Mutating a nanobody against bacterial DNA polymerase beta

The target is a bacterial DNA polymerase beta, or possibly one domain of it: MKEFDTTNNKILDELVRRILKVVKPKRLILFGSAARGEMNSESDLDILVVMPDGIHRRRTAQTIYRSLTGLGMAKDIIVVTETDVKEHGANTSLVLYPALREGKELYYATG

The starting nanobody, numbered sequentially along its chain, is: QVQLQESGGGLVQAGGSLRLSCAASGNIFSYSPMGWYRQAPGKEREFVAAIHGSTITDYADSVKGRFTISRDNAKNTVYLQMNSLKPEDTAVYYCASGGPRYWGQGTQVTVSS

Here is the predicted structure of the unmutated complex.
């Protein structure tokens, strides 16, 4: 097993743990270059956060960014709702489309 | 691209234990959530347990305290330890991965009274 893969899993575990401390998402999806295995010291972590309807997207994103301070990697956090996914998830003009189709699930709520 | 193979099912008396295994193969994302679902005759498939990453677990209320999910990432395998089995636990148990995106074929668990 490669050292890089083990290190990435520790970073992802900490990222997920921090997010779950501050919000209750339905799904967390890794996308972009990191999801394609191209993660390095210059890579962004592109995370799609699917929240229940009724939350404030911007405020939620700010809360998540604060919880990730000091993680050591650049982060791009995109917050959407379940309705956003349902209504816009097939729209090929949106970043949501490739994230949902090609992204890798980090977490999903079961309730 | 991911194939899941369950094993460990069988017939057991009420109060007994079984350990299910699910081996993953193919193009595996080692952090992918993995879990167990079950379907009893005449019922819809229901969630049993999930593990996200290495430490984050979740359980259906009906199995909390009796079932334990774990994973061995070196073997790409997830386990379900089922203790204090009841006839109500009788079902086909399915392994799932990726949110879930991938499913196994299922393994039968039958708990006799």
């Amino acid at each position: 097993m490669k050292e890089f893969d083990t290190t990435n899993n520790k970073i992802l575990d900490e990222l997920v743990r921090r997010i779950l401390k501050v919000v209750k998402p339905k799904r967390l999806i890794l996308f972009g270059s990191a999801a394609r295995g191209e993660m390095n010291s210059e890579s962004d972590l592109d995370i799609l956060v699917v929240m229940p309807d009724g939350i404030h997207r911007r405020r939620t994103a700010q809360t998540i960014y604060r919880s990730l301070t000091g993680l050591g990697m650049a982060k791009d956090i995109i917050v959407v709702t379940e309705t956003d996914v349902k209504e816009h998830g097939a729209n090929t003009s949106l970043v949501l489309y490739p994230a949902l189709r090609e992204g890798k699930e980090l977490y999903y709520a079961t309730g | 691209q991911v194939q899941l193979q369950e094993s460990g099912g069988g017939l057991v008396q009420a109060g007994g234990s079984l350990r299910l295994s699910c081996a993953a193969s193919g193009n595996i994302f080692s952090y992918s959530p993995m879990g167990w679902y079950r379907q009893a005759p005449g019922k819809e498939r229901e969630f049993v347990a999930a593990i996200h990453g290495s430490t984050i677990t979740d359980y259906a209320d009906s199995v909390k305290g009796r079932f334990t999910i774990s994973r061995d990432n070196a073997k790409n395998t997830v386990y379900l330890q089922m203790n204090s089995l009841k006839p109500e636990d009788t079902a086909v148990y399915y392994c799932a991965s990726g949110g879930p995106r991938y499913w196994g074929q299922g393994t039968q668990v039958t708990v006799s009274s």

All structures and binding effects described here are computed predictions, not measurements.

With F29M/G53Y in place, the binder is predicted to fall far short of the starting design, which remains the working design. Before this step, F29 in CDR1 rests against target K104 and L106, and G53 in CDR2 only grazes target D13. The variant cannot be placed reliably on the target, so its contacts offer no explanation.

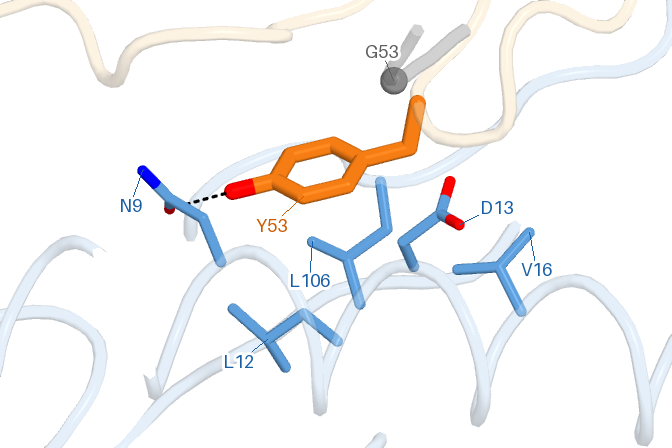
G53Y is shown with the old residue in gray, the new side chain in orange, and target N9, L12, D13, V16 and L106 in blue. Dashes in these pictures mark polar contacts in a single prediction; only those that persist from model to model count as bonds in the text.

If you make T55Y in CDR2, predicted binding stays about the same, and the mutation is not kept. Threonine hydrogen-bonds to target R17, whereas tyrosine only brushes target D13, which suggests that the bond contributes little here.

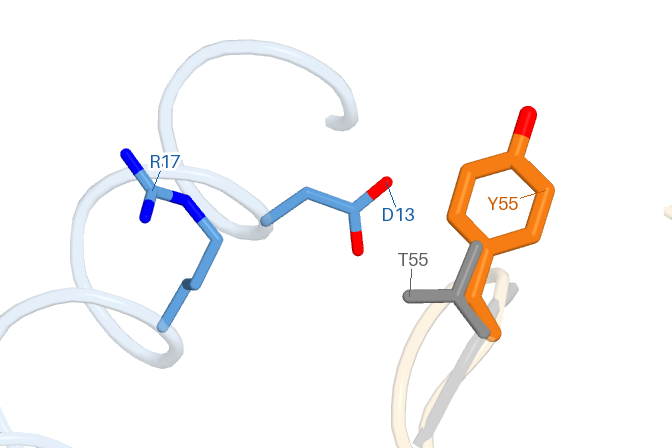
T55Y is shown beside target D13 and R17.

For F29N/G99A, the predicted outcome is a large loss of affinity, and the pair is dropped. A small polar side chain replaces the ring lying against target K104 and L106, while CDR3 gains a methyl group near target E105 and Y108. No dependable binding geometry emerges, and this step does not separate the two effects.

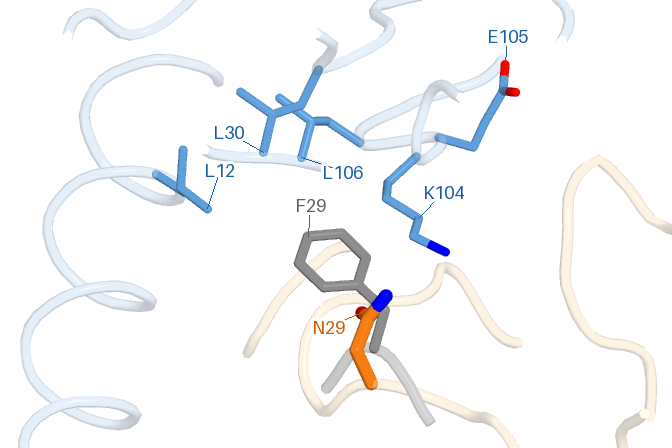
F29N is shown with target L12, L30, K104, E105 and L106.

Under P33R, interaction with the target is expected to be disfavored, so proline stays. This CDR1 residue sits against target E105 and L106. Arginine could in principle pair with the glutamate, but the variant's placement is uncertain, and the site may prefer a compact, rigid ring.

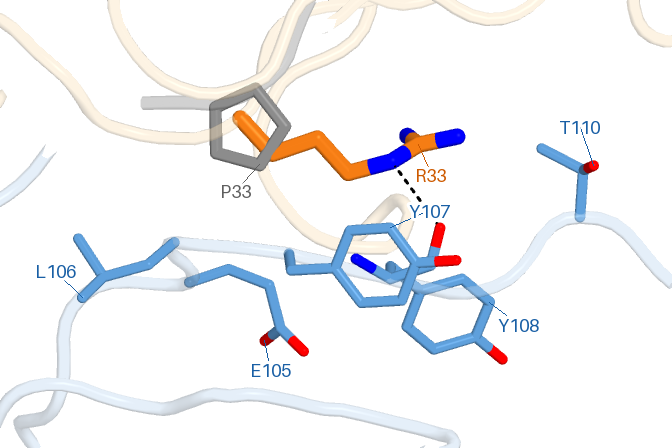
P33R is shown with target E105, L106, Y107, Y108 and T110.

Bearing G35M/H52I, the nanobody is predicted to bind much less strongly, and neither mutation is kept. G35 in CDR1 has no consistent target contact, while H52 in CDR2 lies against target Y107 and Y108. Methionine may crowd the nanobody itself, or isoleucine may suit the tyrosines less than a flat ring does, but the modelled complex is too uncertain to tell.

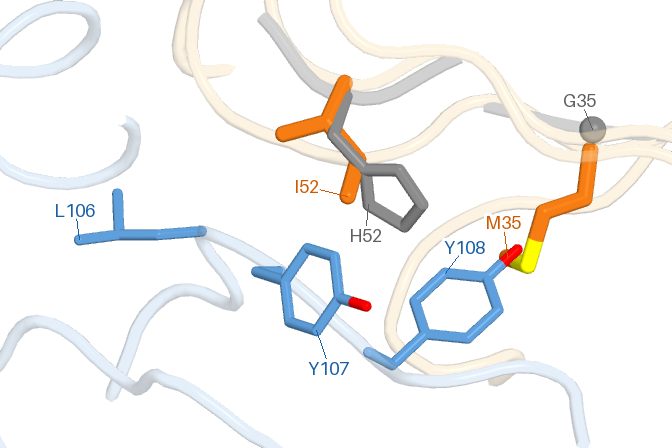
G35M/H52I is overlaid on the earlier design's pose, beside target L106, Y107 and Y108.

With S54K/I56F in CDR2, the binder is predicted to underperform the working design, and the pair is discarded. Beforehand, S54 skims target D13 and I56 contacts target V16. Lysine offers a complementary charge and phenylalanine more hydrophobic surface, but there is no trustworthy pose to show why they bring no benefit together.

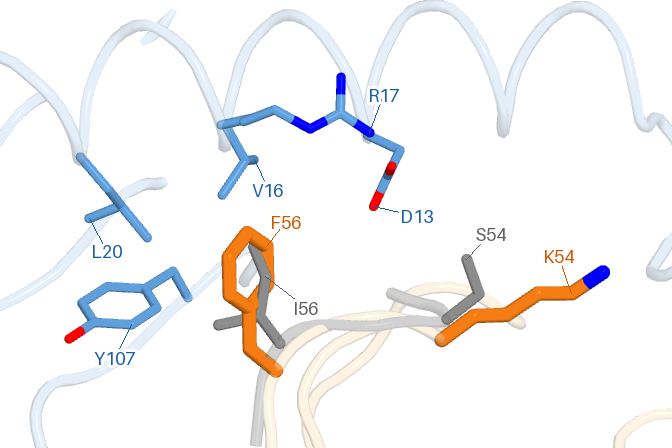
S54K/I56F is shown with target D13, V16, R17, L20 and Y107.

If you make P33L/R101Y, computed binding goes down sharply, so the working design stands. The mutations remove the proline that meets target E105 and L106, and the CDR3 arginine that hydrogen-bonds to the backbone of target L100. Either loss could matter, and where the replacements sit is unresolved.

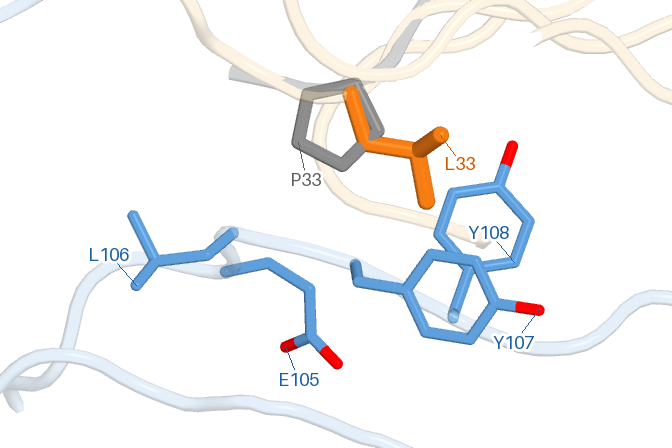
P33L is overlaid on the earlier design's pose, beside target E105, L106, Y107 and Y108.

For S54L, the predicted outcome is a gain of affinity, and the variant becomes the working design. Serine hardly reaches target D13, but leucine lies along N9, K10 and D13 of the target helix, and its backbone hydrogen-bonds to that aspartate. Binder T55 gains a hydrogen bond to the same residue. Leucine probably covers the nonpolar parts of these polar side chains and helps seat CDR2 against the helix.

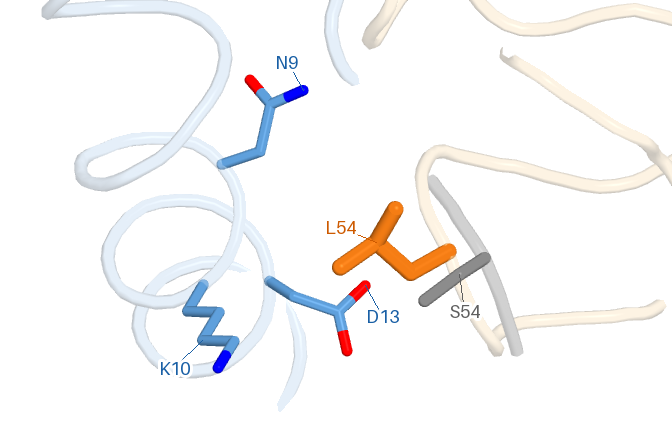
S54L is shown beside target N9, K10 and D13.

Under F29Y/G53V, interaction is expected to be strongly favored, and both mutations carry forward. Y29 keeps the contact with target K104 but not L106. V53 meets target L12 and D13, as glycine does by this stage, but adds a small hydrophobic side chain that may fill the space better. Binder Y31 trades its hydrogen bonds to target L12 and D13 for packing against target L30 and K104. The gain cannot be assigned to either mutation alone.

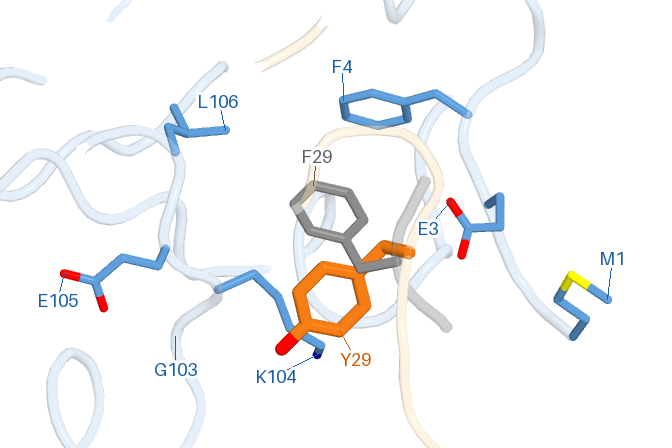
F29Y is shown among target residues including F4, K104, E105 and L106.

Bearing V53R, the nanobody is predicted to bind far less strongly, so valine stays. Arginine retains the contacts with target L12 and D13, and adds a hydrogen bond to target N9 and a salt bridge with D13. However, binder S30 loses its own bond to N9, and binder Y31 comes away from target L12 and L30. The long, charged side chain seems to cost its neighbors more than its new bonds repay.

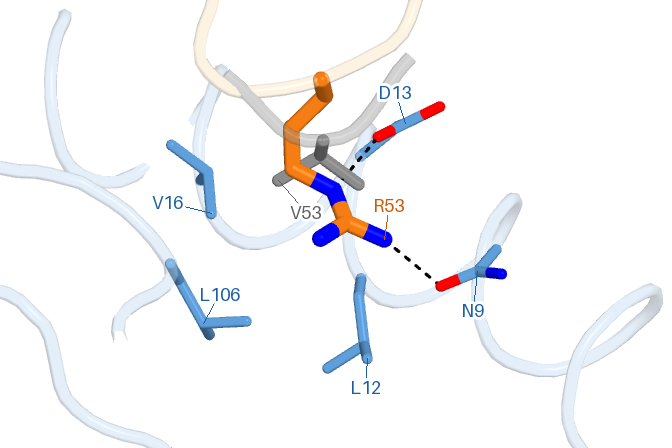
V53R is shown with target N9, L12, D13, V16 and L106.

With Y29S/G99V in place, the binder is predicted to roughly match the working design, and the pair is not adopted. Serine gives up most of tyrosine's contact with target K104. V99 reaches target E105, where glycine only grazes target Y108, and binder V53 picks up target L106. The effects may both be small, or they may cancel.

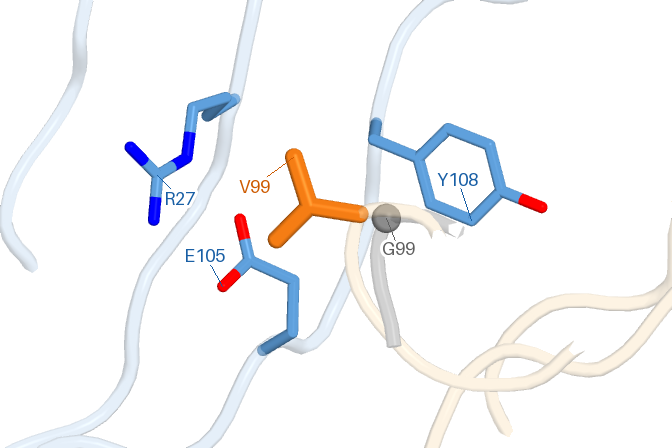
G99V is shown beside target R27, E105 and Y108.

If you make Y29Q/H52F, predicted binding goes up, giving a new working design. Glutamine preserves the packing against target K104. H52 contacts target Y107 and hydrogen-bonds to the backbone of target Y108, whereas F52 lies against both tyrosines. Better aromatic packing is a plausible cause, although neither mutation is tested alone.

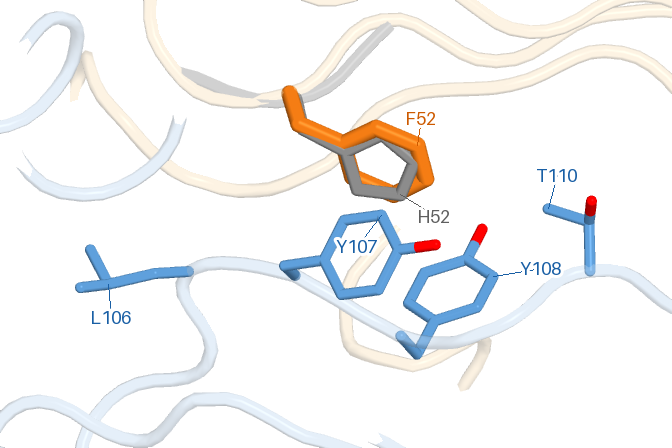
H52F is shown with target L106, Y107, Y108 and T110.

For V53I/I56L, the predicted outcome is a large loss of affinity, and both are rejected. I53 adds target V16 and L106 to valine's contacts with N9, L12 and D13. I56 fits against target D13, V16 and R17, but L56 makes only glancing contacts, and binder T55 stops packing against target D13. Both mutations are conservative, so this helix face appears sensitive to side-chain size or branching.

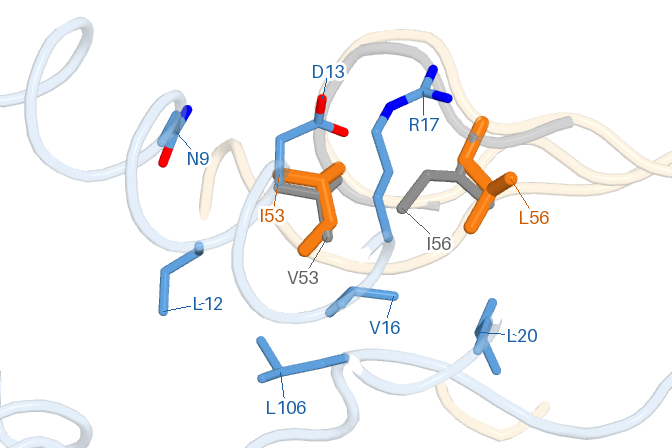
V53I/I56L is shown with target N9, L12, D13, V16, R17, L20 and L106.

Under G99A, interaction is expected to be essentially unaffected, and glycine is retained. Alanine turns a faint contact with target E105 into a closer one without evident benefit. This hints that F29N drives the earlier F29N/G99A loss, though the surrounding sequence now differs.

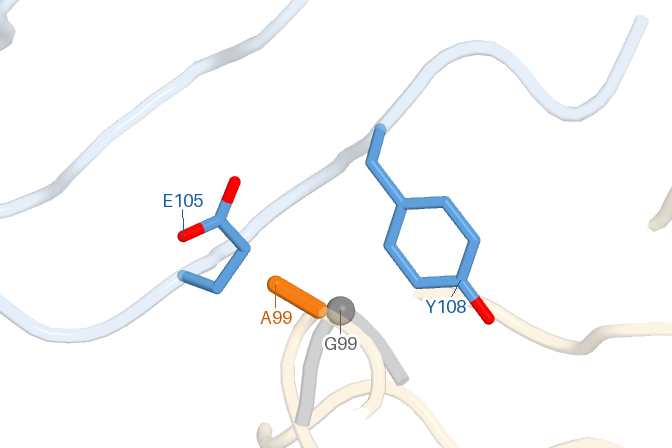
G99A is shown beside target E105 and Y108.

Bearing P33Y, the nanobody is predicted to bind much less strongly, and the mutation is dropped. Proline now touches target E105, L106 and Y108, of which tyrosine keeps only Y108. The binder shifts on the target, and its T55 loses packing against target D13. The bulky ring probably cannot fit where proline does.

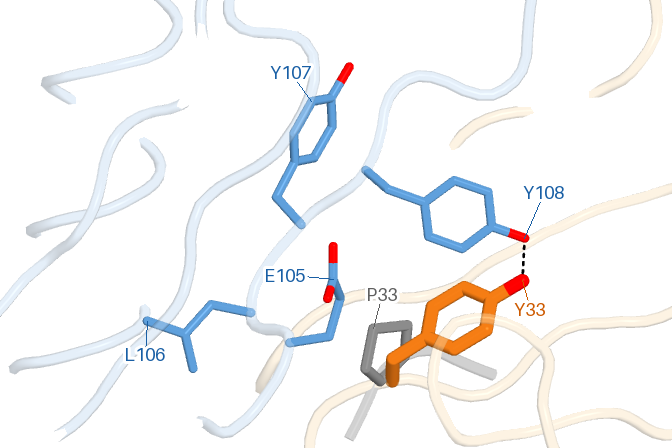
P33Y is shown with target E105, L106, Y107 and Y108.

With Q29E/F52I in place, the binder is predicted to underperform the working design, which is retained. Glutamate adds a salt bridge to the existing contact with target K104, while isoleucine keeps target Y107 but loses Y108. The lost aromatic contact may outweigh the new charge pair, although the two effects are not isolated.

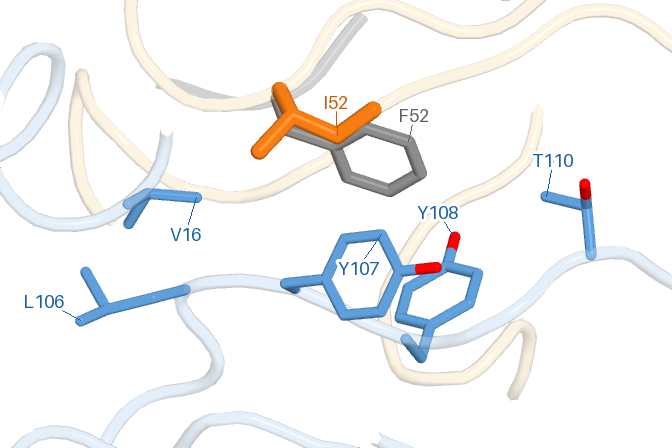
F52I is shown with target V16, L106, Y107, Y108 and T110.

If you make G99L, computed binding stays about level, and the mutation is not kept. Leucine reaches target R27 and E105, while glycine only skims target E105 and Y108. Extra nonpolar contact with this charged patch seems to be worth little.

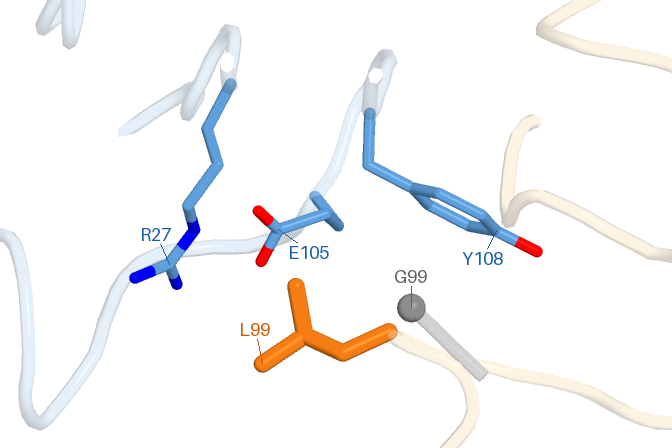
G99L is shown beside target R27, E105 and Y108.

The best design overall carries F29Q/H52F/G53V/S54L. Its interface is modelled with confidence, and it is predicted to bind far better than the start: QVQLQESGGGLVQAGGSLRLSCAASGNIQSYSPMGWYRQAPGKEREFVAAIFVLTITDYADSVKGRFTISRDNAKNTVYLQMNSLKPEDTAVYYCASGGPRYWGQGTQVTVSS

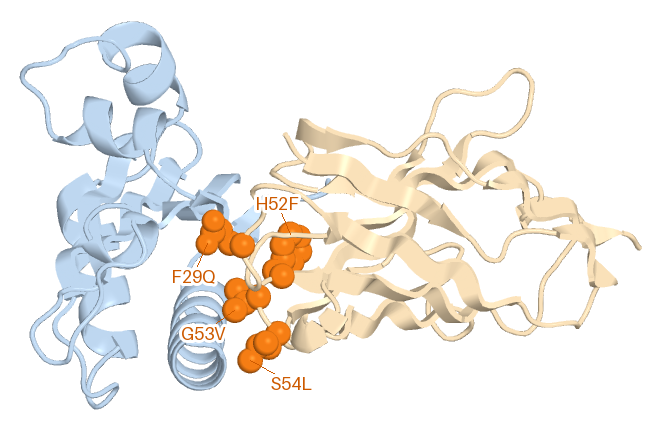
The final complex is shown with the target in pale blue, the binder in pale orange, and the F29Q/H52F/G53V/S54L side chains as orange spheres.

For this target, the predictions favor a binder whose CDR2 fits closely against the helix spanning target N9 to R17. That means a small branched hydrophobic residue at binder position 53, leucine at 54 and isoleucine at 56, with binder S30 and T55 supplying hydrogen bonds. Along the target strand from K104 to Y108, they favor proline at binder position 33 and an aromatic ring at 52, while binder Y31 lies between the helix and the strands. Binder position 29 accepts an aromatic residue or glutamine against target K104, and enlarging position 99 brings no clear gain.

The predictions argue against bulky replacements for binder P33, arginine at 53, and mutation pairs that remove the ring at 52 or reshape I56. They reward a snug fit more than added charge pairs, since both variants that gain a modelled salt bridge lose predicted affinity.